Designing a nanobody against a DtxR family repressor

A site made of helices and a loop poses a mixed chemical problem. Here, leucine, proline, valine and tyrosine side chains lie among lysines and glutamates, so a binder has to cover nonpolar surface without stranding the polar groups beside it. The target is an iron (metal) dependent repressor of the DtxR family from Eubacteriales, possibly just one domain of it.

Target sequence: MHSNESAEDYLEAILVLGTKLPVVRSVDVSNELGYKKSSVSIAMKNLREKKYITMTDAGYIYLTEEGKKIAESVYERHQFFTNILQELGVSKEIASKDACRIEHVISQESFEAIKNHFKK

Starting nanobody: QVQLVESGGGVVQAGGSLRLSCAASGSTISDGVMAWYRQAPGNVRRLVAAIGVGVGITNYEDSVRGRFTISRDNAENTVSLQMNSLKPEDTAIYYCNVRYYSEKDGSIKQSWGQGTQVTVSS

Predicted structure:
Amino acid sequence: MHSNESAEDYLEAILVLGTKLPVVRSVDVSNELGYKKSSVSIAMKNLREKKYITMTDAGYIYLTEEGKKIAESVYERHQFFTNILQELGVSKEIASKDACRIEHVISQESFEAIKNHFKK
Amino acid sequence: QVQLVESGGGVVQAGGSLRLSCAASGSTISDGVMAWYRQAPGNVRRLVAAIGVGVGITNYEDSVRGRFTISRDNAENTVSLQMNSLKPEDTAIYYCNVRYYSEKDGSIKQSWGQGTQVTVSS
């Protein structure tokens, strides 16, 4: 797998880890994504500069409202496509991998159209 | 949908103790974070203590560390906050919060309790 270290991957990871851990730190992100600690450190600096996250002196990471919007959007896409692909008969492993590829490239308009088509 | 019911608030003298309880109902939460927040008059709501439901890891605001203890009850969707050595500055409305992933909705959800008043008099 060629690593995609996009801001969206990091923001999604921070959101998901925040549903499991009381506080999220850079090491938790590194472990979750399997990325080098140095790469994560650079990414966290970039996300702070863009105002998508804040970090306390203790190293605790929090999403800003802007960062949360991005993270939730990407996470919703991931879960939706994983579930739909599995429902269509794709194995869980392949469905999740393909969902990761789709979630970053699809426009919001297309996502909403597809979601509405499958809505019951 | 998860509903939260807080109890245990009240009026206490400085140096005293209170135990807050928060019962979650509507769904069983096997993974997620339950927390206590507080809001003093004129201030924003701030985290006091949190516990990861699945992993049991806790975290505390610095001003309450060593005085407050967050814990889960056995086999229940209930979280407690034992508050010892209370100070007038602990006076606030205390809110229970849960955040979790909803498989039904495919999204991350958050619920708040109604709040319970804690008043610490000197």
């Amino acid at each position: 797998m060629h690593s995609n270290e996009s801001a969206e991957d990091y923001l999604e990871a921070i959101l998901v880890l925040g549903t499991k851990l009381p506080v999220v730190r850079s090491v938790d992100v590194s472990n979750e994504l399997g990325y080098k600690k140095s790469s994560v450190s650079i990414a966290m600096k970039n996300l702070r500069e863009k105002k998508y996250i804040t970090m306390t002196d203790a190293g605790y990471i929090y999403l800003t409202e802007e960062g949360k919007k991005i993270a939730e959007s990407v996470y919703e896409r991931h879960q939706f496509f994983t579930n739909i692909l599995q429902e269509l008969g794709v194995s869980k492993e392949i469905a999740s991998k393909d969902a990761c590829r789709i979630e970053h490239v699809i426009s919001q308009e297309s996502f909403e159209a597809i979601k509405n088509h499958f809505k019951k | 949908q998860v509903q939260l019911v807080e109890s245990g608030g009240g009026v206490v003298q400085a140096g005293g103790s209170l135990r807050l309880s928060c019962a979650a109902s509507g769904s069983t939460i096997s993974d997620g974070v339950m927390a206590w927040y507080r809001q003093a008059p004129g201030n924003v709501r701030r985290l006091v203590a949190a516990i990861g439901v699945g992993v049991g890891i806790t975290n505390y605001e610095d001003s309450v560390r060593g005085r407050f203890t967050i814990s889960r009850d056995n086999a229940e969707n209930t979280v407690s906050l034992q508050m010892n050595s209370l100070k007038p500055e602990d006076t606030a409305i205390y809110y229970c919060n849960v955040r979790y992933y909803s498989e039904k909705d495919g999204s991350i959800k958050q619920s708040w309790g109604q709040g319970t008043q804690v008043t610490v008099s000197s």

Numbering runs sequentially along each chain and follows no antibody scheme. All structures here are modelled, and each verdict rests on a computed assessment of the interface, with no affinity measured.

In the starting model, binder Gly32 in CDR1 forms a backbone hydrogen bond with target Thr19, and Val33 lies along target residues 19 to 22. Ala50, Ile57 and Asn59 of CDR2 gather around target Pro22, while Arg99, Tyr101 and Ile108 of CDR3 reach the loop's backbone and the nearby helices. Each candidate carries one binder mutation and is compared with the baseline, the best design up to that point.

We begin with Ile57 to Leu, which the calculation disfavors. The CDR2 isoleucine rests against target Pro22, whereas with leucine the nanobody cannot be placed reliably. The two side chains are the same size, so the position of the branch may matter.

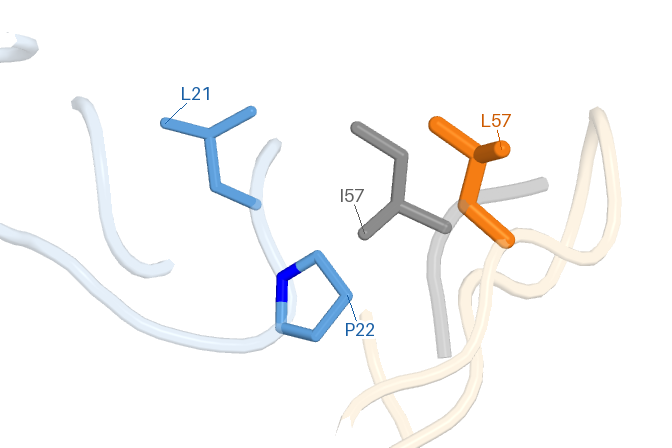
Ile57 to Leu near target Leu21 and Pro22, with the old side chain gray, the new one orange and target residues blue. The close-ups each come from a single predicted structure, whose polar contacts are dashed; the discussion ignores those that don't recur across predictions.

With Val55 to Ile, also in CDR2, predicted affinity decreases. Valine only grazes target Lys20 and Leu21. An extra carbon could in principle extend that contact, but no dependable binding mode emerges, and the cause remains unclear.

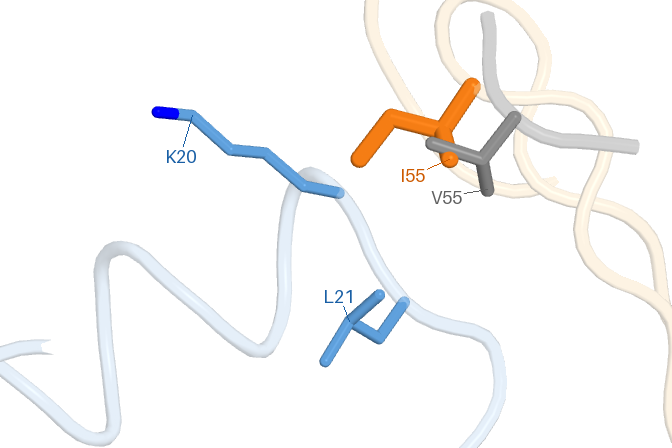
Val55 to Ile beside target Lys20 and Leu21.

Asp31 to Leu in CDR1 is predicted to be harmful. The aspartate sits at the fringe of target Thr19 and Lys20, and the leucine variant has no well-defined placement. Possibly a negative charge suits the neighborhood of the lysine better than a hydrocarbon, although the starting model shows no salt bridge.

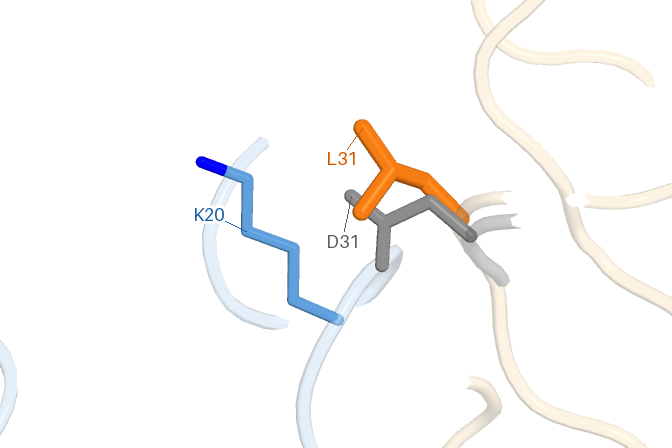
Asp31 to Leu near target Lys20, with the variant laid onto the earlier design's pose.

The calculation disfavors Ile108 to Met. This CDR3 isoleucine nestles against target Leu15, Thr19 and Tyr75, while methionine leaves the complex uncertain. A longer, more flexible chain may fill this spot less well than a compact, branched one.

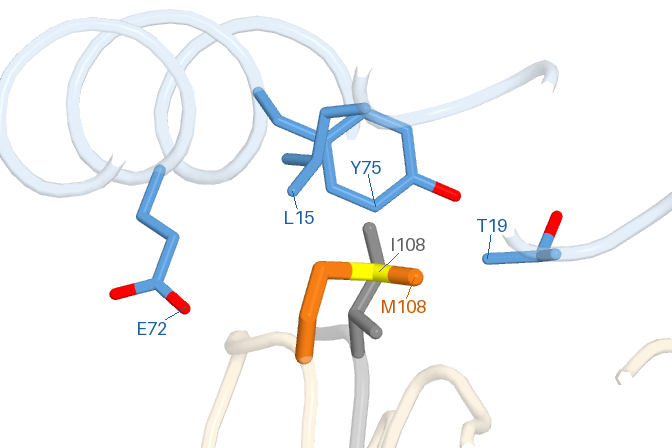
Ile108 to Met among target Leu15, Thr19, Glu72 and Tyr75.

Changing Ala50 to Tyr lowers predicted affinity. The alanine's methyl group touches target Pro22, and with tyrosine the prediction settles on no trustworthy arrangement. Aromatic rings often stack well on proline, but there is probably too little room here. The starting design is still the baseline.

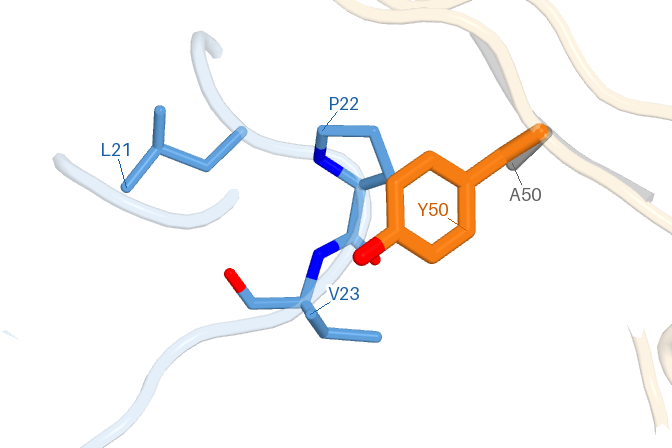
Ala50 to Tyr near target Leu21, Pro22 and Val23, with the variant laid onto the earlier design's pose.

Gly106 to Ala in CDR3 is strongly favored by the calculation. Glycine hardly reaches target Glu76, whereas alanine sits against it, though binder Val33 loses its contact with target Thr19. The methyl group adds contact surface and may also restrain a flexible loop. This candidate becomes the baseline.

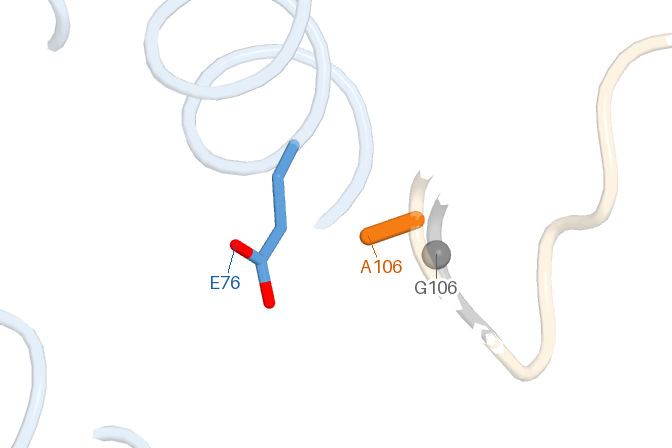
Gly106 to Ala beside target Glu76, with the old binder laid onto the new pose.

On that background, Ile108 to Val increases predicted affinity. In the Ala106 baseline, the isoleucine contacts target Leu15 and Lys68, and its backbone hydrogen-bonds to Glu72. Valine keeps Leu15 and the hydrogen bond but trades Lys68 for Thr19, and binder Val33 regains Thr19 too. Taken with the methionine result, this suggests that a short, branched side chain seats best. The baseline now carries Ala106 and Val108.

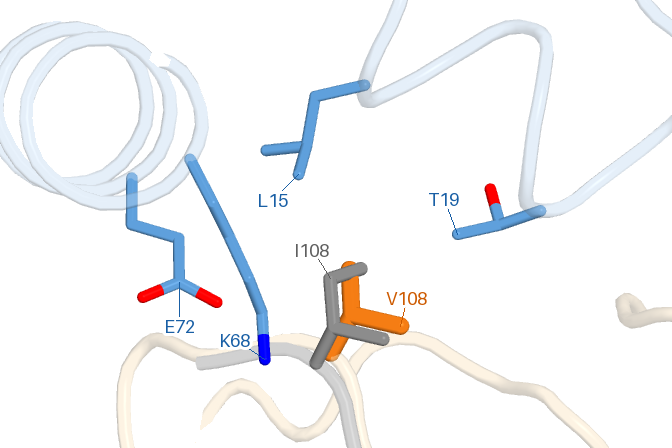
Ile108 to Val among target Leu15, Thr19, Lys68 and Glu72.

Ile57 to Leu, tried again on this baseline, is disfavored. This time the complex can be modelled, and leucine touches target Pro22 just as isoleucine does. The contacts do not explain the loss, but the preference for isoleucine holds in both backgrounds.

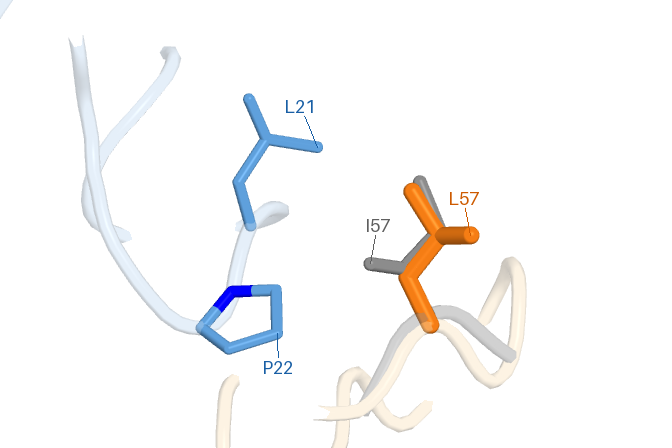
Ile57 to Leu beside target Leu21 and Pro22.

Predicted affinity falls with Gly56 to Arg in CDR2. Neither residue makes a lasting contact with the target, but the surroundings shift. Binder Val53 gains a backbone hydrogen bond and packing with target Lys20, while Gly32 loses its hydrogen bond to Thr19, Val33 leaves Pro22 and Val108 leaves Thr19. Replacing glycine may reshape the loop at the expense of the existing fit.

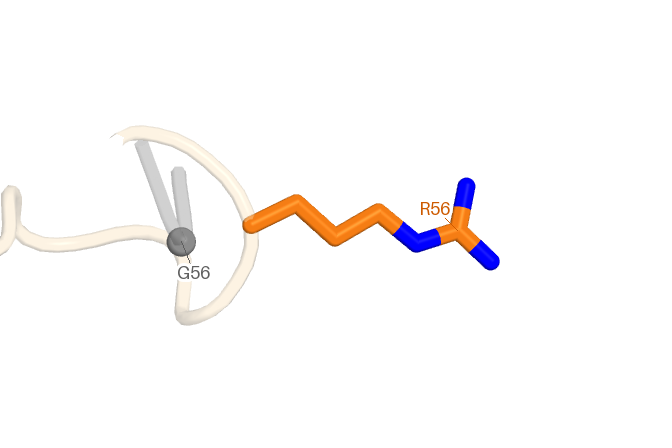
Gly56 to Arg, with no target residue close enough to be drawn.

Met34 to Leu is predicted to be harmless, with no real gain either. Neither side chain at this CDR1 position engages the target consistently. Neighboring Val33 loses contact with target Pro22 at no apparent cost, and the baseline keeps methionine.

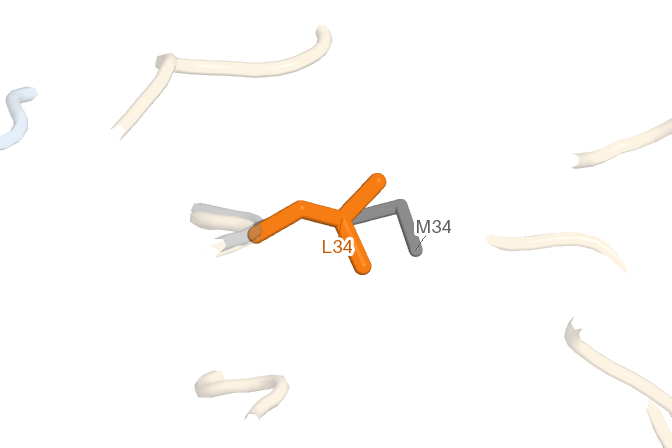
Met34 to Leu, with no target residue near enough to show.

Tyr101 to Phe in CDR3 brings a large decrease in predicted affinity. Tyrosine lies against target Tyr75, and phenylalanine keeps that contact and adds Thr19, so lost packing is not the evident cause. The chemical difference is the hydroxyl. Tyr101 hydrogen-bonds to target Gln79 in the starting model, but not in this baseline, which leaves the hydroxyl's role uncertain.

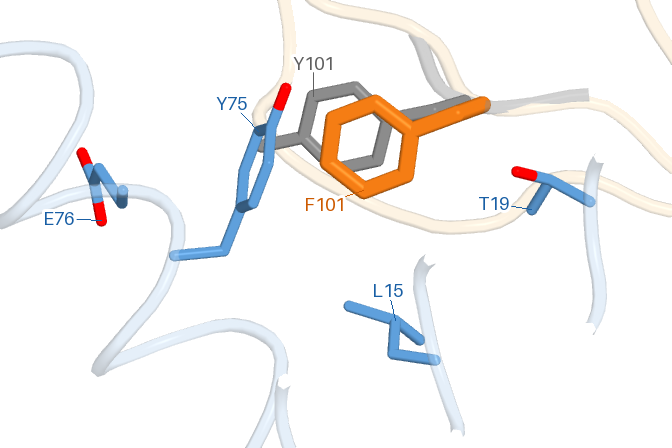
Tyr101 to Phe among target Leu15, Thr19, Tyr75 and Glu76.

Tyr101 to Ser is strongly disfavored as well. Serine only brushes target Thr19 and Tyr75, and although binder Ala106 picks up Gln79, the Val108 backbone loses its hydrogen bond to Glu72. Since neither a bare ring nor a short alcohol substitutes, the position seems to need tyrosine's ring and hydroxyl together.

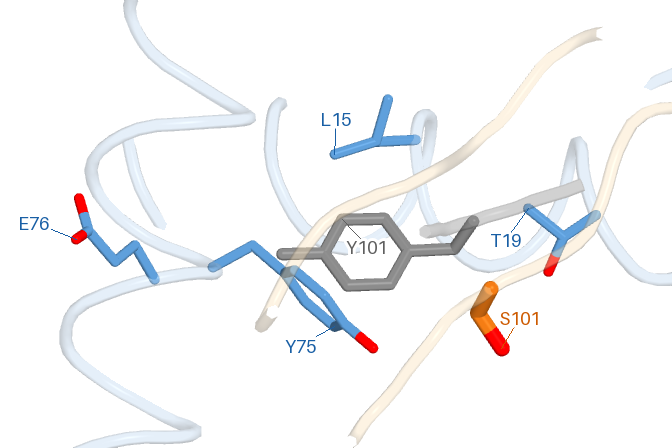
Tyr101 to Ser among target Leu15, Thr19, Tyr75 and Glu76.

Next door, Tyr100 to Arg is predicted to be harmful. The tyrosine skims target Thr19, arginine finds no stable partner, and binder Val33 also loses Thr19. The ring may help support the binder's loops despite having little direct contact.

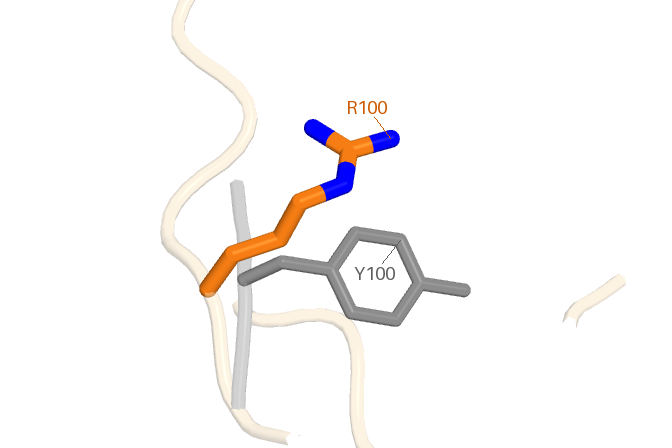
Tyr100 to Arg, with the old binder laid onto the new pose and no target residue close enough to be drawn.

Gln110 to Asp leaves predicted affinity essentially unchanged. This CDR3 position has no persistent target contact with either side chain, which probably explains why a new charge makes so little difference. The mutation is not carried forward.

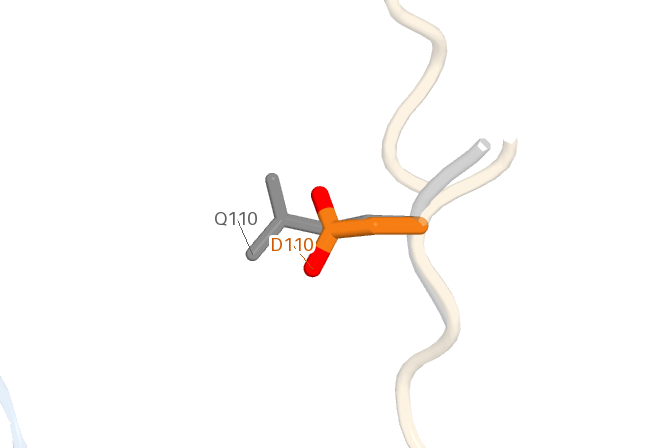
Gln110 to Asp, with no target residue within drawing distance.

For Gly52 to Ala in CDR2, predicted affinity drops sharply. Both residues lightly touch target Lys20 and Pro22, and the changes appear elsewhere. Binder Leu47 gains target Tyr60 and Val108 gains Tyr75, but Arg99 loses its hydrogen bond to the Leu21 backbone, Ala106 leaves Glu76, and Val108 loses its hydrogen bond to Glu72. The methyl group may tilt the nanobody enough to disturb CDR3, and the new packing does not compensate.

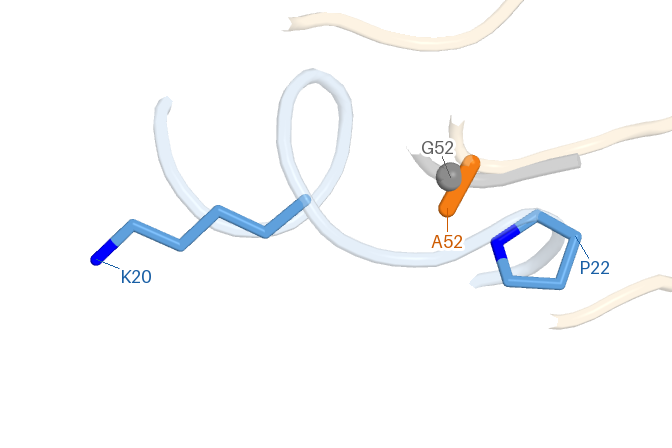
Gly52 to Ala beside target Lys20 and Pro22.

The calculation heavily disfavors Arg99 to Asp. This CDR3 arginine hydrogen-bonds to the backbone of target Gly18 and Leu21, where a helix gives way to the loop, and the aspartate variant cannot be positioned with confidence. Backbone carbonyls at the end of a helix suit a long, positively charged donor. Aspartate is short, negative and unable to donate those bonds, which is the likely problem.

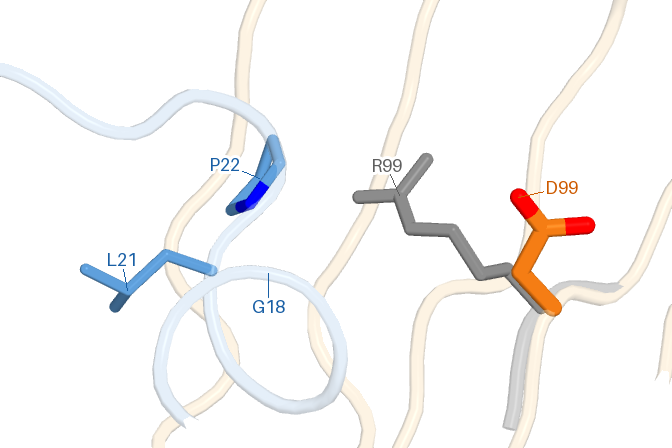
Arg99 to Asp near target Gly18, Leu21 and Pro22, with the variant laid onto the earlier design's pose.

Ala50 to Ile is predicted to be very harmful. Alanine's contact with target Pro22 gives way to a complex with no reliable geometry. Both an aromatic and an aliphatic replacement lose out here, which points to size as the limit.

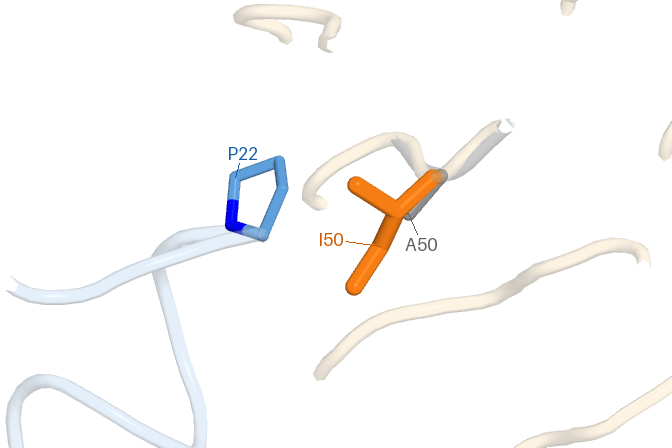
Ala50 to Ile near target Pro22, with the variant laid onto the earlier design's pose.

Reverting Ala106 to Gly decreases predicted affinity substantially. Alanine's packing against target Glu76 disappears, and glycine makes only a glancing contact with Glu72. The methyl group therefore matters in the calculation whether position 108 holds isoleucine or valine.

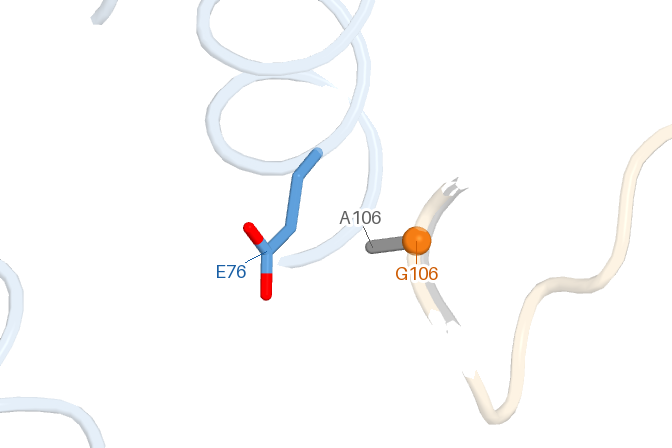
Ala106 to Gly beside target Glu76.

The best design overall combines Gly106 to Ala with Ile108 to Val. It is strongly favored over the starting nanobody, although its predicted interface is only moderately confident.

Final nanobody: QVQLVESGGGVVQAGGSLRLSCAASGSTISDGVMAWYRQAPGNVRRLVAAIGVGVGITNYEDSVRGRFTISRDNAENTVSLQMNSLKPEDTAIYYCNVRYYSEKDASVKQSWGQGTQVTVSS

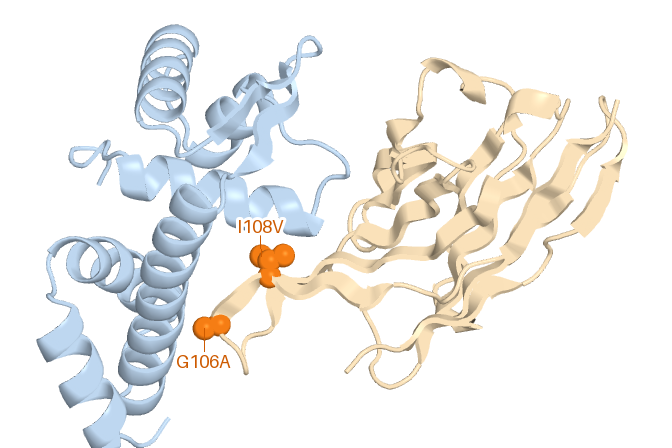
The whole final complex, with the target pale blue, the binder pale orange and the side chains that differ from the start as orange spheres.

What the predictions favor on this target is a close fit of compact side chains, supported by hydrogen bonds involving the backbone. Around target Pro22, that means a small Ala50 and a beta-branched Ile57, with binder Val33 covering Thr19 through Pro22 and Asn59 touching Pro22 and Val23 while hydrogen-bonding to Tyr60. Binder Gly32 bonds to the backbone of target Thr19, and Arg99 supplies a long donor for the backbone of Gly18 and Leu21. Val33, Asn59 and Gly32 were never varied, so their roles rest on the models alone.

Along the helices, the calculation prefers tyrosine at binder position 101 against target Tyr75, alanine at 106 against Glu76, and valine at 108 against Leu15 and Thr19, with its backbone bonded to Glu72. It argues against bulk at binder position 50, an acid at 99, methionine at 108, and losing either the ring or the hydroxyl at 101. It also favors keeping Gly52, Gly56, Asp31, Val55 and Tyr100, even though they touch the target little or not at all. Positions 34 and 110 tolerate the mutations tried but offer no predicted gain.